The target is ribosomal protein L36 from Cyanophyceae.

Target sequence: MNWYSQLTHLIMDFYREDPTELGALQPLQACKLSRRWGVLRVECPDRQTADRLAQVGDLLREPVAEMRLSQYINILVRGTLVASLPVHVPKLKT

Starting nanobody, numbered sequentially along the chain like the target: QVQLVESGGGLVQVGGSLRLSCVVSGSVRYLYNIGWYRQAPGKRREMVADIYVFDTTNYAGSVKGRFTISRDNAKKTSYLQMNNVKPEDTGVYYCRLSLRRGYWGQGTQVTVSS

Structure prediction before any mutation:
Amino acid sequence: MNWYSQLTHLIMDFYREDPTELGALQPLQACKLSRRWGVLRVECPDRQTADRLAQVGDLLREPVAEMRLSQYINILVRGTLVASLPVHVPKLKT
Amino acid sequence: QVQLVESGGGLVQVGGSLRLSCVVSGSVRYLYNIGWYRQAPGKRREMVADIYVFDTTNYAGSVKGRFTISRDNAKKTSYLQMNNVKPEDTGVYYCRLSLRRGYWGQGTQVTVSS
Repeated sequence: MNWYSQLTHLIMDFYREDPTELGALQPLQACKLSRRWGVLRVECPDRQTADRLAQVGDLLREPVAEMRLSQYINILVRGTLVASLPVHVPKLKT
Repeated sequence: QVQLVESGGGLVQVGGSLRLSCVVSGSVRYLYNIGWYRQAPGKRREMVADIYVFDTTNYAGSVKGRFTISRDNAKKTSYLQMNNVKPEDTGVYYCRLSLRRGYWGQGTQVTVSS
């Protein structure tokens, strides 16, 4: 099983001890995640879901940066880009 | 709850080899970022090796070429292969699972003797 099929679980488990943040990210479970070419692609079923995720963009960026999953997060609806979030990785060693 | 238990420590001769294991238990699905740290008496705990989600590795300069970190996600276990050990490798070795918070094991003693 490759890591790409586990992307939603990786992000949600990051907040396993943070119920407020985990609740705010619940819409992510309705999305399909994939990664290629340094971009994490978040395909949402509708614009409302995409907008909710964009409003909590920092909650997506934190685990993606810490786990070095991608350099950008693109939120899409039916292939149309809604938001592109750059991921800043200020420290490479923990 | 997440628990980490190191094993495989002990006495090893200079130039010898030793393999440490870290078993992760509890409600953890994956070994996201996992690493090994060590602490000698009177010194600060230092990073030895890290392995990340996509299996990229990072090593302290003092162990490059001698130590190898690996993991087996099915067994929820990380390994540190220590080759060509030196007296300065003596210390307590800890594994750390890094999510938003860090989780530490209790450590395993490695003693390098001449």

Every structure and outcome here is computed, and none is confirmed by experiment.

For the N58W/S98H variant, the predicted affinity declines relative to the starting nanobody, which serves as the template until a variant improves on it. Neither binder position, in CDR2 and CDR3 respectively, touches the target steadily before or after. Elsewhere, binder R29 loses its hydrogen bond to target H9, and binder V53 trades target M67 for L10. These indirect shifts do not clearly explain the decline.

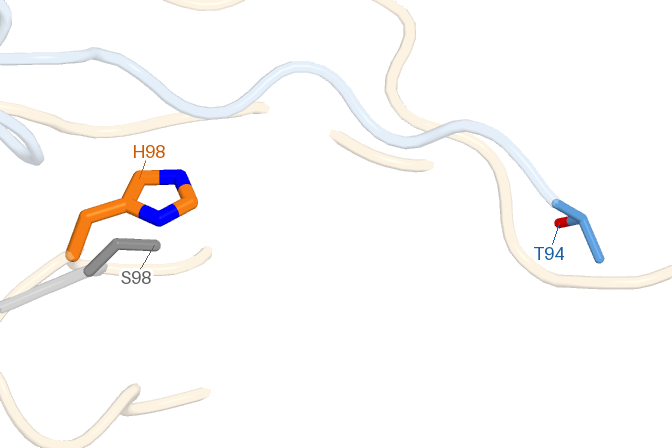
S98H near target T94, with the old side chain gray, the new one orange and target residues blue. Here and below, any dashes link polar atoms that lie close in one sampled model; the text goes by what most predictions agree on, which may be fewer bonds.

With F54L/R100H, the binder's hold is expected to stay about the same. In CDR2, leucine covers target W3, R35 and L69 as phenylalanine does. In CDR3, histidine gives up arginine's salt bridges to target D18, E21 and E62, but still lies against F14 and Y15, and hydrogen-bonds to D18 and the F14 backbone. Those bonds may offset the lost charge pairing.

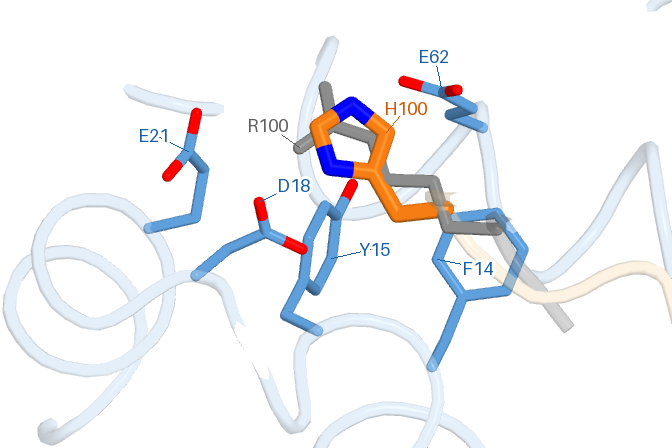
R100H with target F14, Y15, D18, E21 and E62.

Following R29Y/R100S, the target is predicted to be bound about as well as by the template. In CDR1, tyrosine exchanges a hydrogen bond to target H9 for one to Q6, and extends across L10 and D13. Serine, like histidine, loses the salt bridges but bonds to target D18 and the F14 backbone.

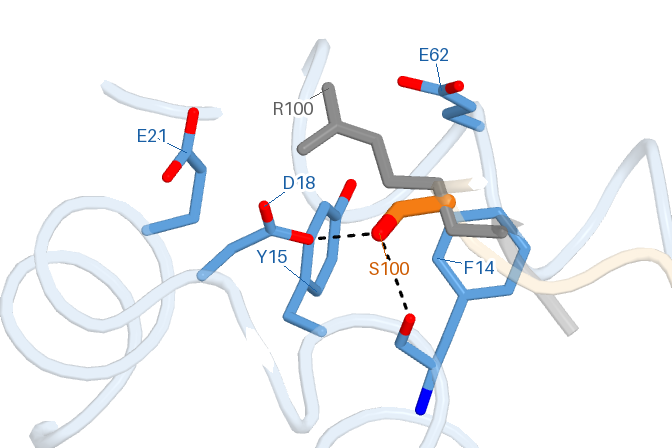
R100S with target F14, Y15, D18, E21 and E62.

V53L/F54L brings no real change from the template in modelled binding. Binder L53 keeps target M67 and reaches L10, but leaves W3 and L69, which binder L54 still covers. This largely hydrophobic patch seems to accept different arrangements of nonpolar side chains.

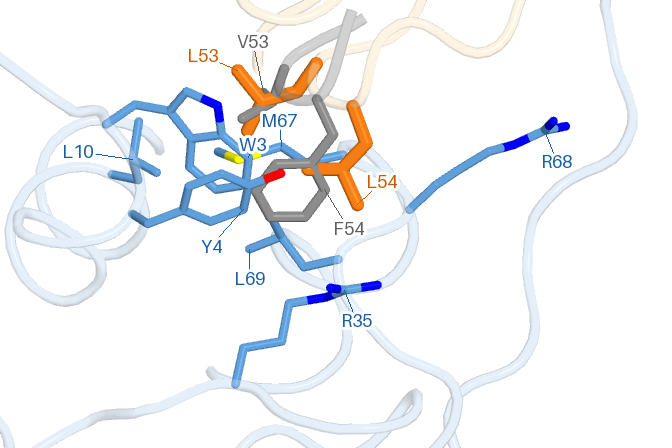
V53L/F54L with target W3, L10, R35, M67 and L69.

For the R100N variant, the predicted affinity declines. Arginine's salt bridges and packing give way to a complex with no reliable pose. Lost charge alone is an unlikely cause, since histidine and serine are tolerated here, albeit alongside other edits. Why asparagine differs is unclear.

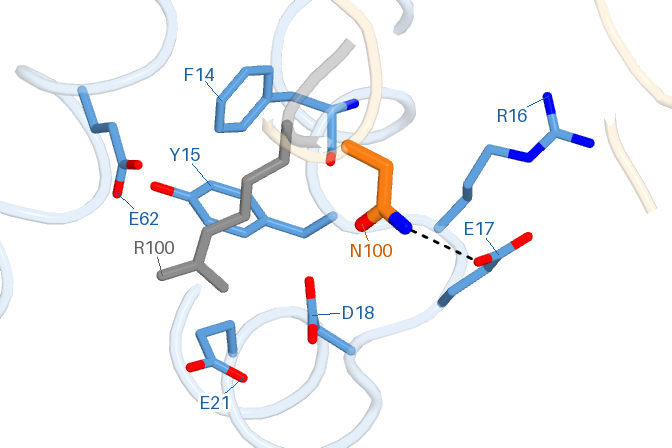
R100N with target F14, Y15, D18, E21 and E62.

With R29I/Y52R, the binder's hold is expected to loosen sharply, and its placement becomes uncertain. Isoleucine cannot reproduce the side-chain hydrogen bond from binder R29 to target H9. In CDR2, arginine replaces a ring that rests on target R68, so repulsion is plausible, though either edit could be responsible.

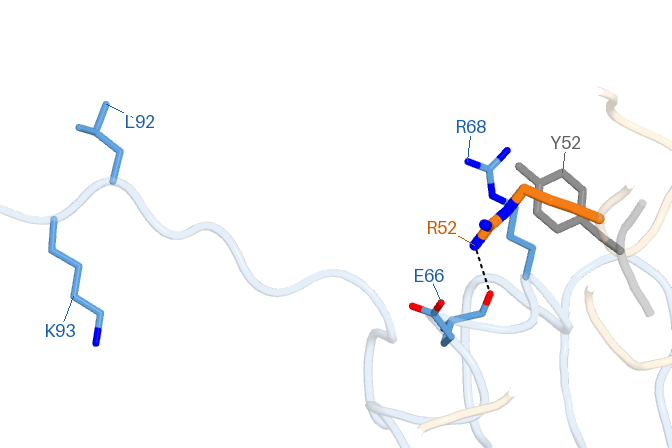
Y52R with target E66, R68, L92 and K93.

Following R29K/V53S, the target is predicted to be bound less well than by the template. Lysine preserves the contacts with target H9. Serine bonds to the target M67 backbone but abandons valine's packing on W3, M67 and L69. Lost hydrophobic contact is the likelier cause, although the edits are not tested separately.

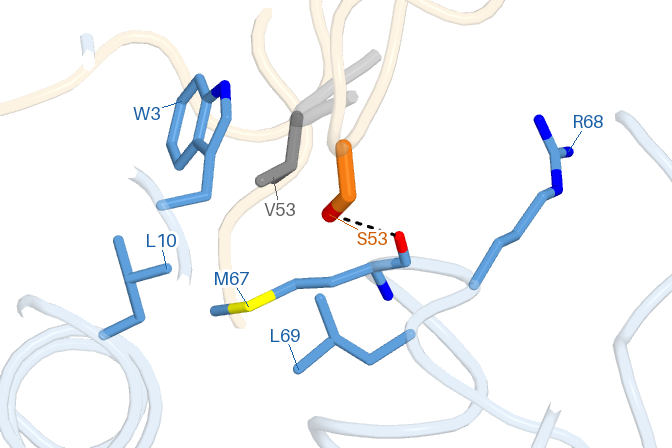
V53S with target W3, M67 and L69.

S27W/N58Q brings a large improvement on the template in modelled binding. In CDR1, serine only hydrogen-bonds to target R16, whereas tryptophan spreads over D13, R16 and E17 and bonds to E17. Binder Q58 reaches target L92 and the K93 backbone, where asparagine makes no lasting contact. Binder R29 also gains a salt bridge to target D13. Either edit may contribute by enlarging the interface, and this variant becomes the template.

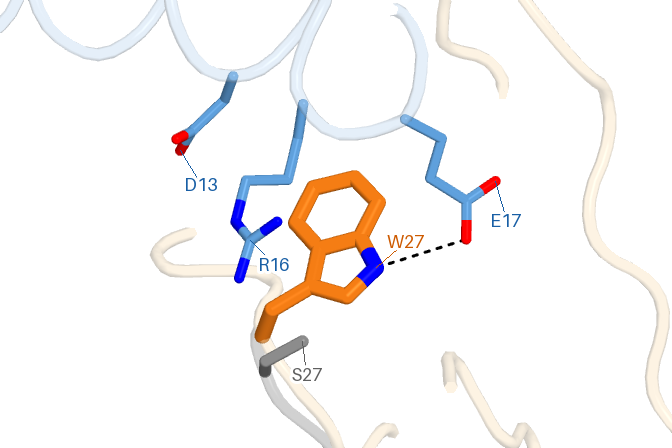
S27W with target D13, R16 and E17.

For the Y30W/S98N variant, the predicted affinity holds steady. In CDR1, tryptophan keeps tyrosine's packing on target M1, W3 and Q6 but drops the hydrogen bond to Q6, suggesting that ring contact may suffice. Binder N98 only grazes target K93. The template is unchanged.

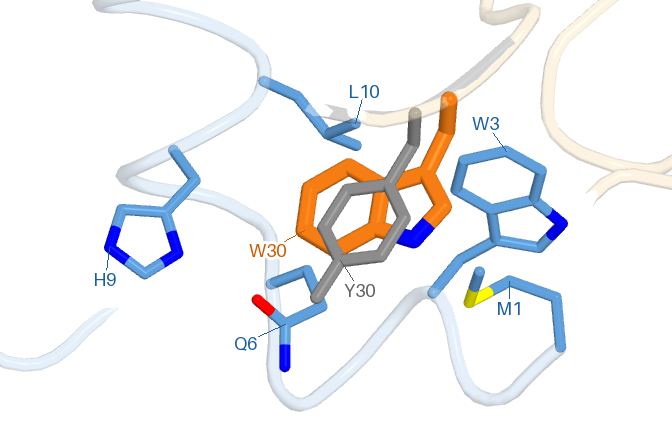
Y30W with target M1, W3 and Q6.

With Y103T, the binder's hold is expected to loosen sharply. This CDR3 tyrosine both lies against target E17 and hydrogen-bonds to it, while threonine makes no steady contact. Binder W27 also loses its packing on E17, and binder R29 ends up near the like-charged target R16. Threonine's hydroxyl apparently cannot substitute without the ring's reach.

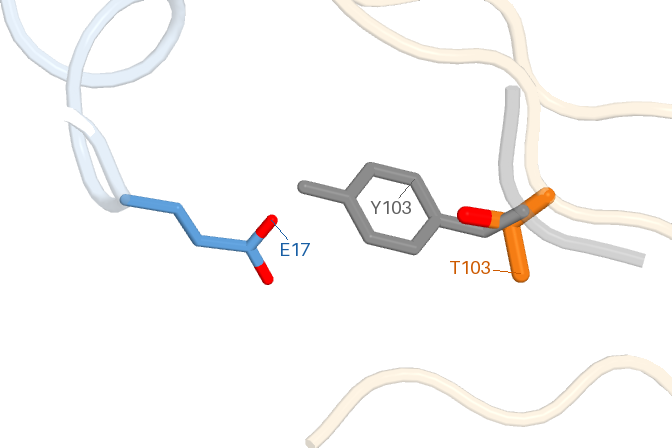
Y103T with target E17.

Following W27H/Y32E, the target is predicted to be bound less well than by the template. Histidine merely brushes target R16, giving up tryptophan's broad contact. In CDR1, glutamate still touches target L10 and M67, but replaces tyrosine's hydrogen bond to D13 with a negative charge beside that acid. Both lost packing and repulsion could contribute.

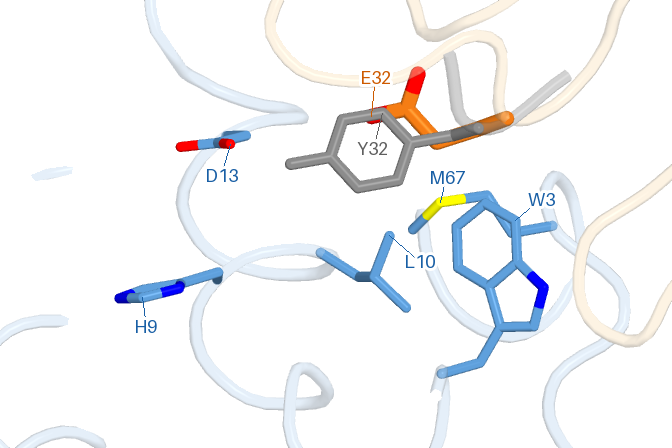
Y32E with target W3, L10, D13 and M67.

W27R marks a regression from the template in modelled binding. Despite the nearby target acids D13 and E17, arginine forms no salt bridge and makes only a backbone hydrogen bond to R16. Binder R29 loses its salt bridge to target D13 as well. This lone edit suggests that a broad ring serves position 27 better than a positive charge.

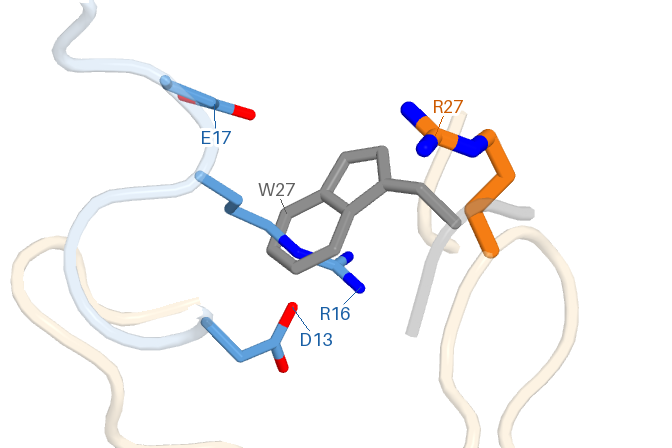
W27R with target D13, R16 and E17.

For the R101Y variant, the predicted affinity holds steady. In CDR3, salt bridges to target E17 and D18 give way to packing and a hydrogen bond on D18. The exchange appears even, and the template keeps its arginine.

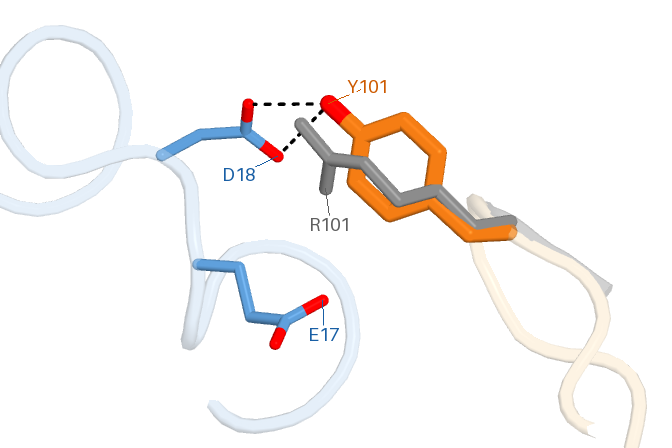
R101Y with target E17 and D18.

With Y52W/G102S, the binder's hold is expected to tighten. Tyrosine rests only on target R68, while the larger tryptophan also reaches the hydrophobic M67 and L92. Binder position 102, in CDR3, stays out of steady contact. The extra packing is the more visible explanation, though serine could influence the loop's shape. Both edits join the template.

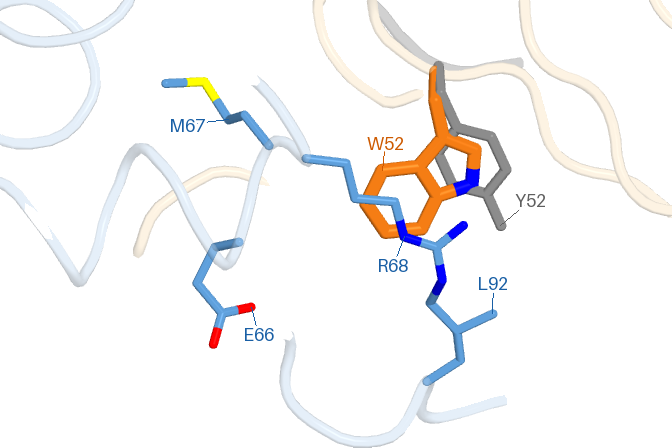
Y52W with target M67, R68 and L92.

Following W27S/F54G, the target is predicted to be bound far less well than by the template. Serine exchanges tryptophan's packing on target R16 and E17 for a hydrogen bond to R16. Glycine, having no side chain, uncovers target R35 and L69 and only skims W3 and Y4. Stripping rings from separate patches probably explains the drop, but their shares cannot be separated.

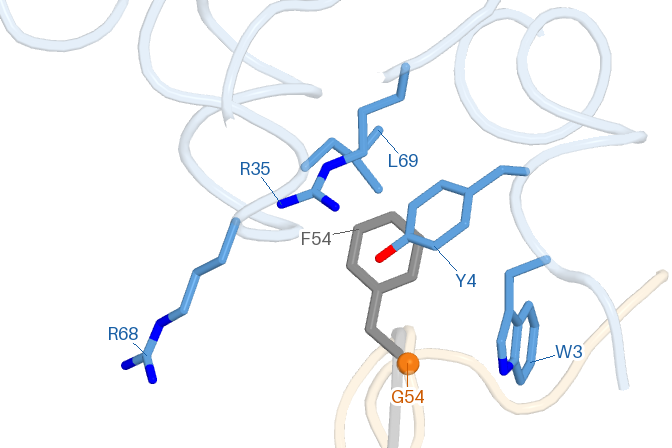
F54G with target W3, Y4, R35 and L69.

N33R brings an improvement on the template in modelled binding. This CDR1 position only grazes target E66 and M67, before and after. Elsewhere, binder R29 gains a backbone hydrogen bond to target D13 and binder L99 settles on F14, while binder Y30 and Y32 leave W3. Attraction to target E66 is conceivable, but no salt bridge appears, and the contacts leave the gain unexplained. The edit is kept.

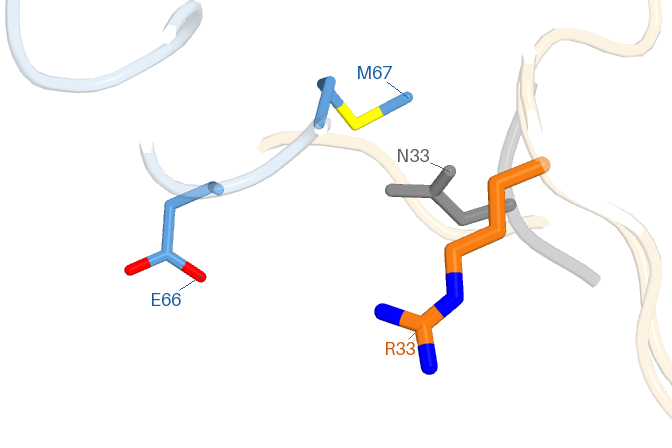
N33R with target E66 and M67.

The best design overall carries S27W/N33R/Y52W/N58Q/G102S. It has a confidently modelled interface and is predicted to bind far better than the starting nanobody.

Final sequence: QVQLVESGGGLVQVGGSLRLSCVVSGWVRYLYRIGWYRQAPGKRREMVADIWVFDTTQYAGSVKGRFTISRDNAKKTSYLQMNNVKPEDTGVYYCRLSLRRSYWGQGTQVTVSS

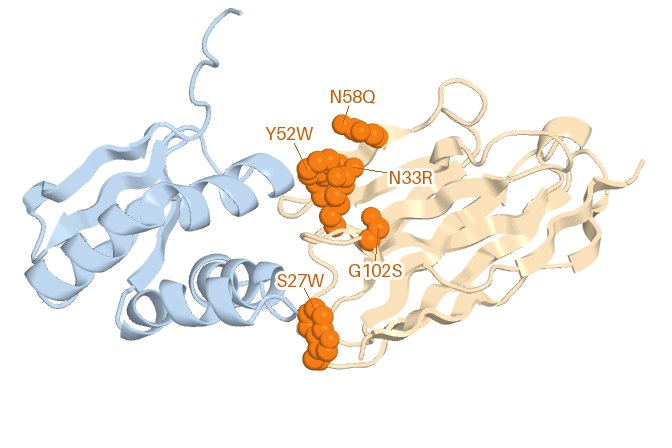
The whole final complex, with the target pale blue, the binder pale orange and side chains that differ from the start as orange spheres.

Against this target, the predictions favor aromatic side chains that combine packing with hydrogen bonding. Binder W27 and Y103 cover the target around E17, and single edits support both most directly. Binder Y32 lies against target L10 and bonds to D13, while position 30 accepts tyrosine or tryptophan beside target Q6. In CDR2, the favored pattern is tryptophan at 52, over target M67 and R68, with nonpolar side chains at 53 and 54 over the patch around W3 and L69.

Charge appears more negotiable. Binder R100 and R101 face the acids around target D18, yet some uncharged hydrogen-bonding replacements preserve predicted affinity, as does tyrosine for binder R29 in a paired edit. Arginine is favored at binder position 33, for unclear reasons, while Q58 and S102 are supported only alongside their partner edits.

The predictions argue against W27R, R100N and Y103T. With less certainty, because the evidence comes from paired edits, they also discourage shrinking binder positions 27, 53 or 54, placing an acid beside target D13, and placing a positive charge against target R68.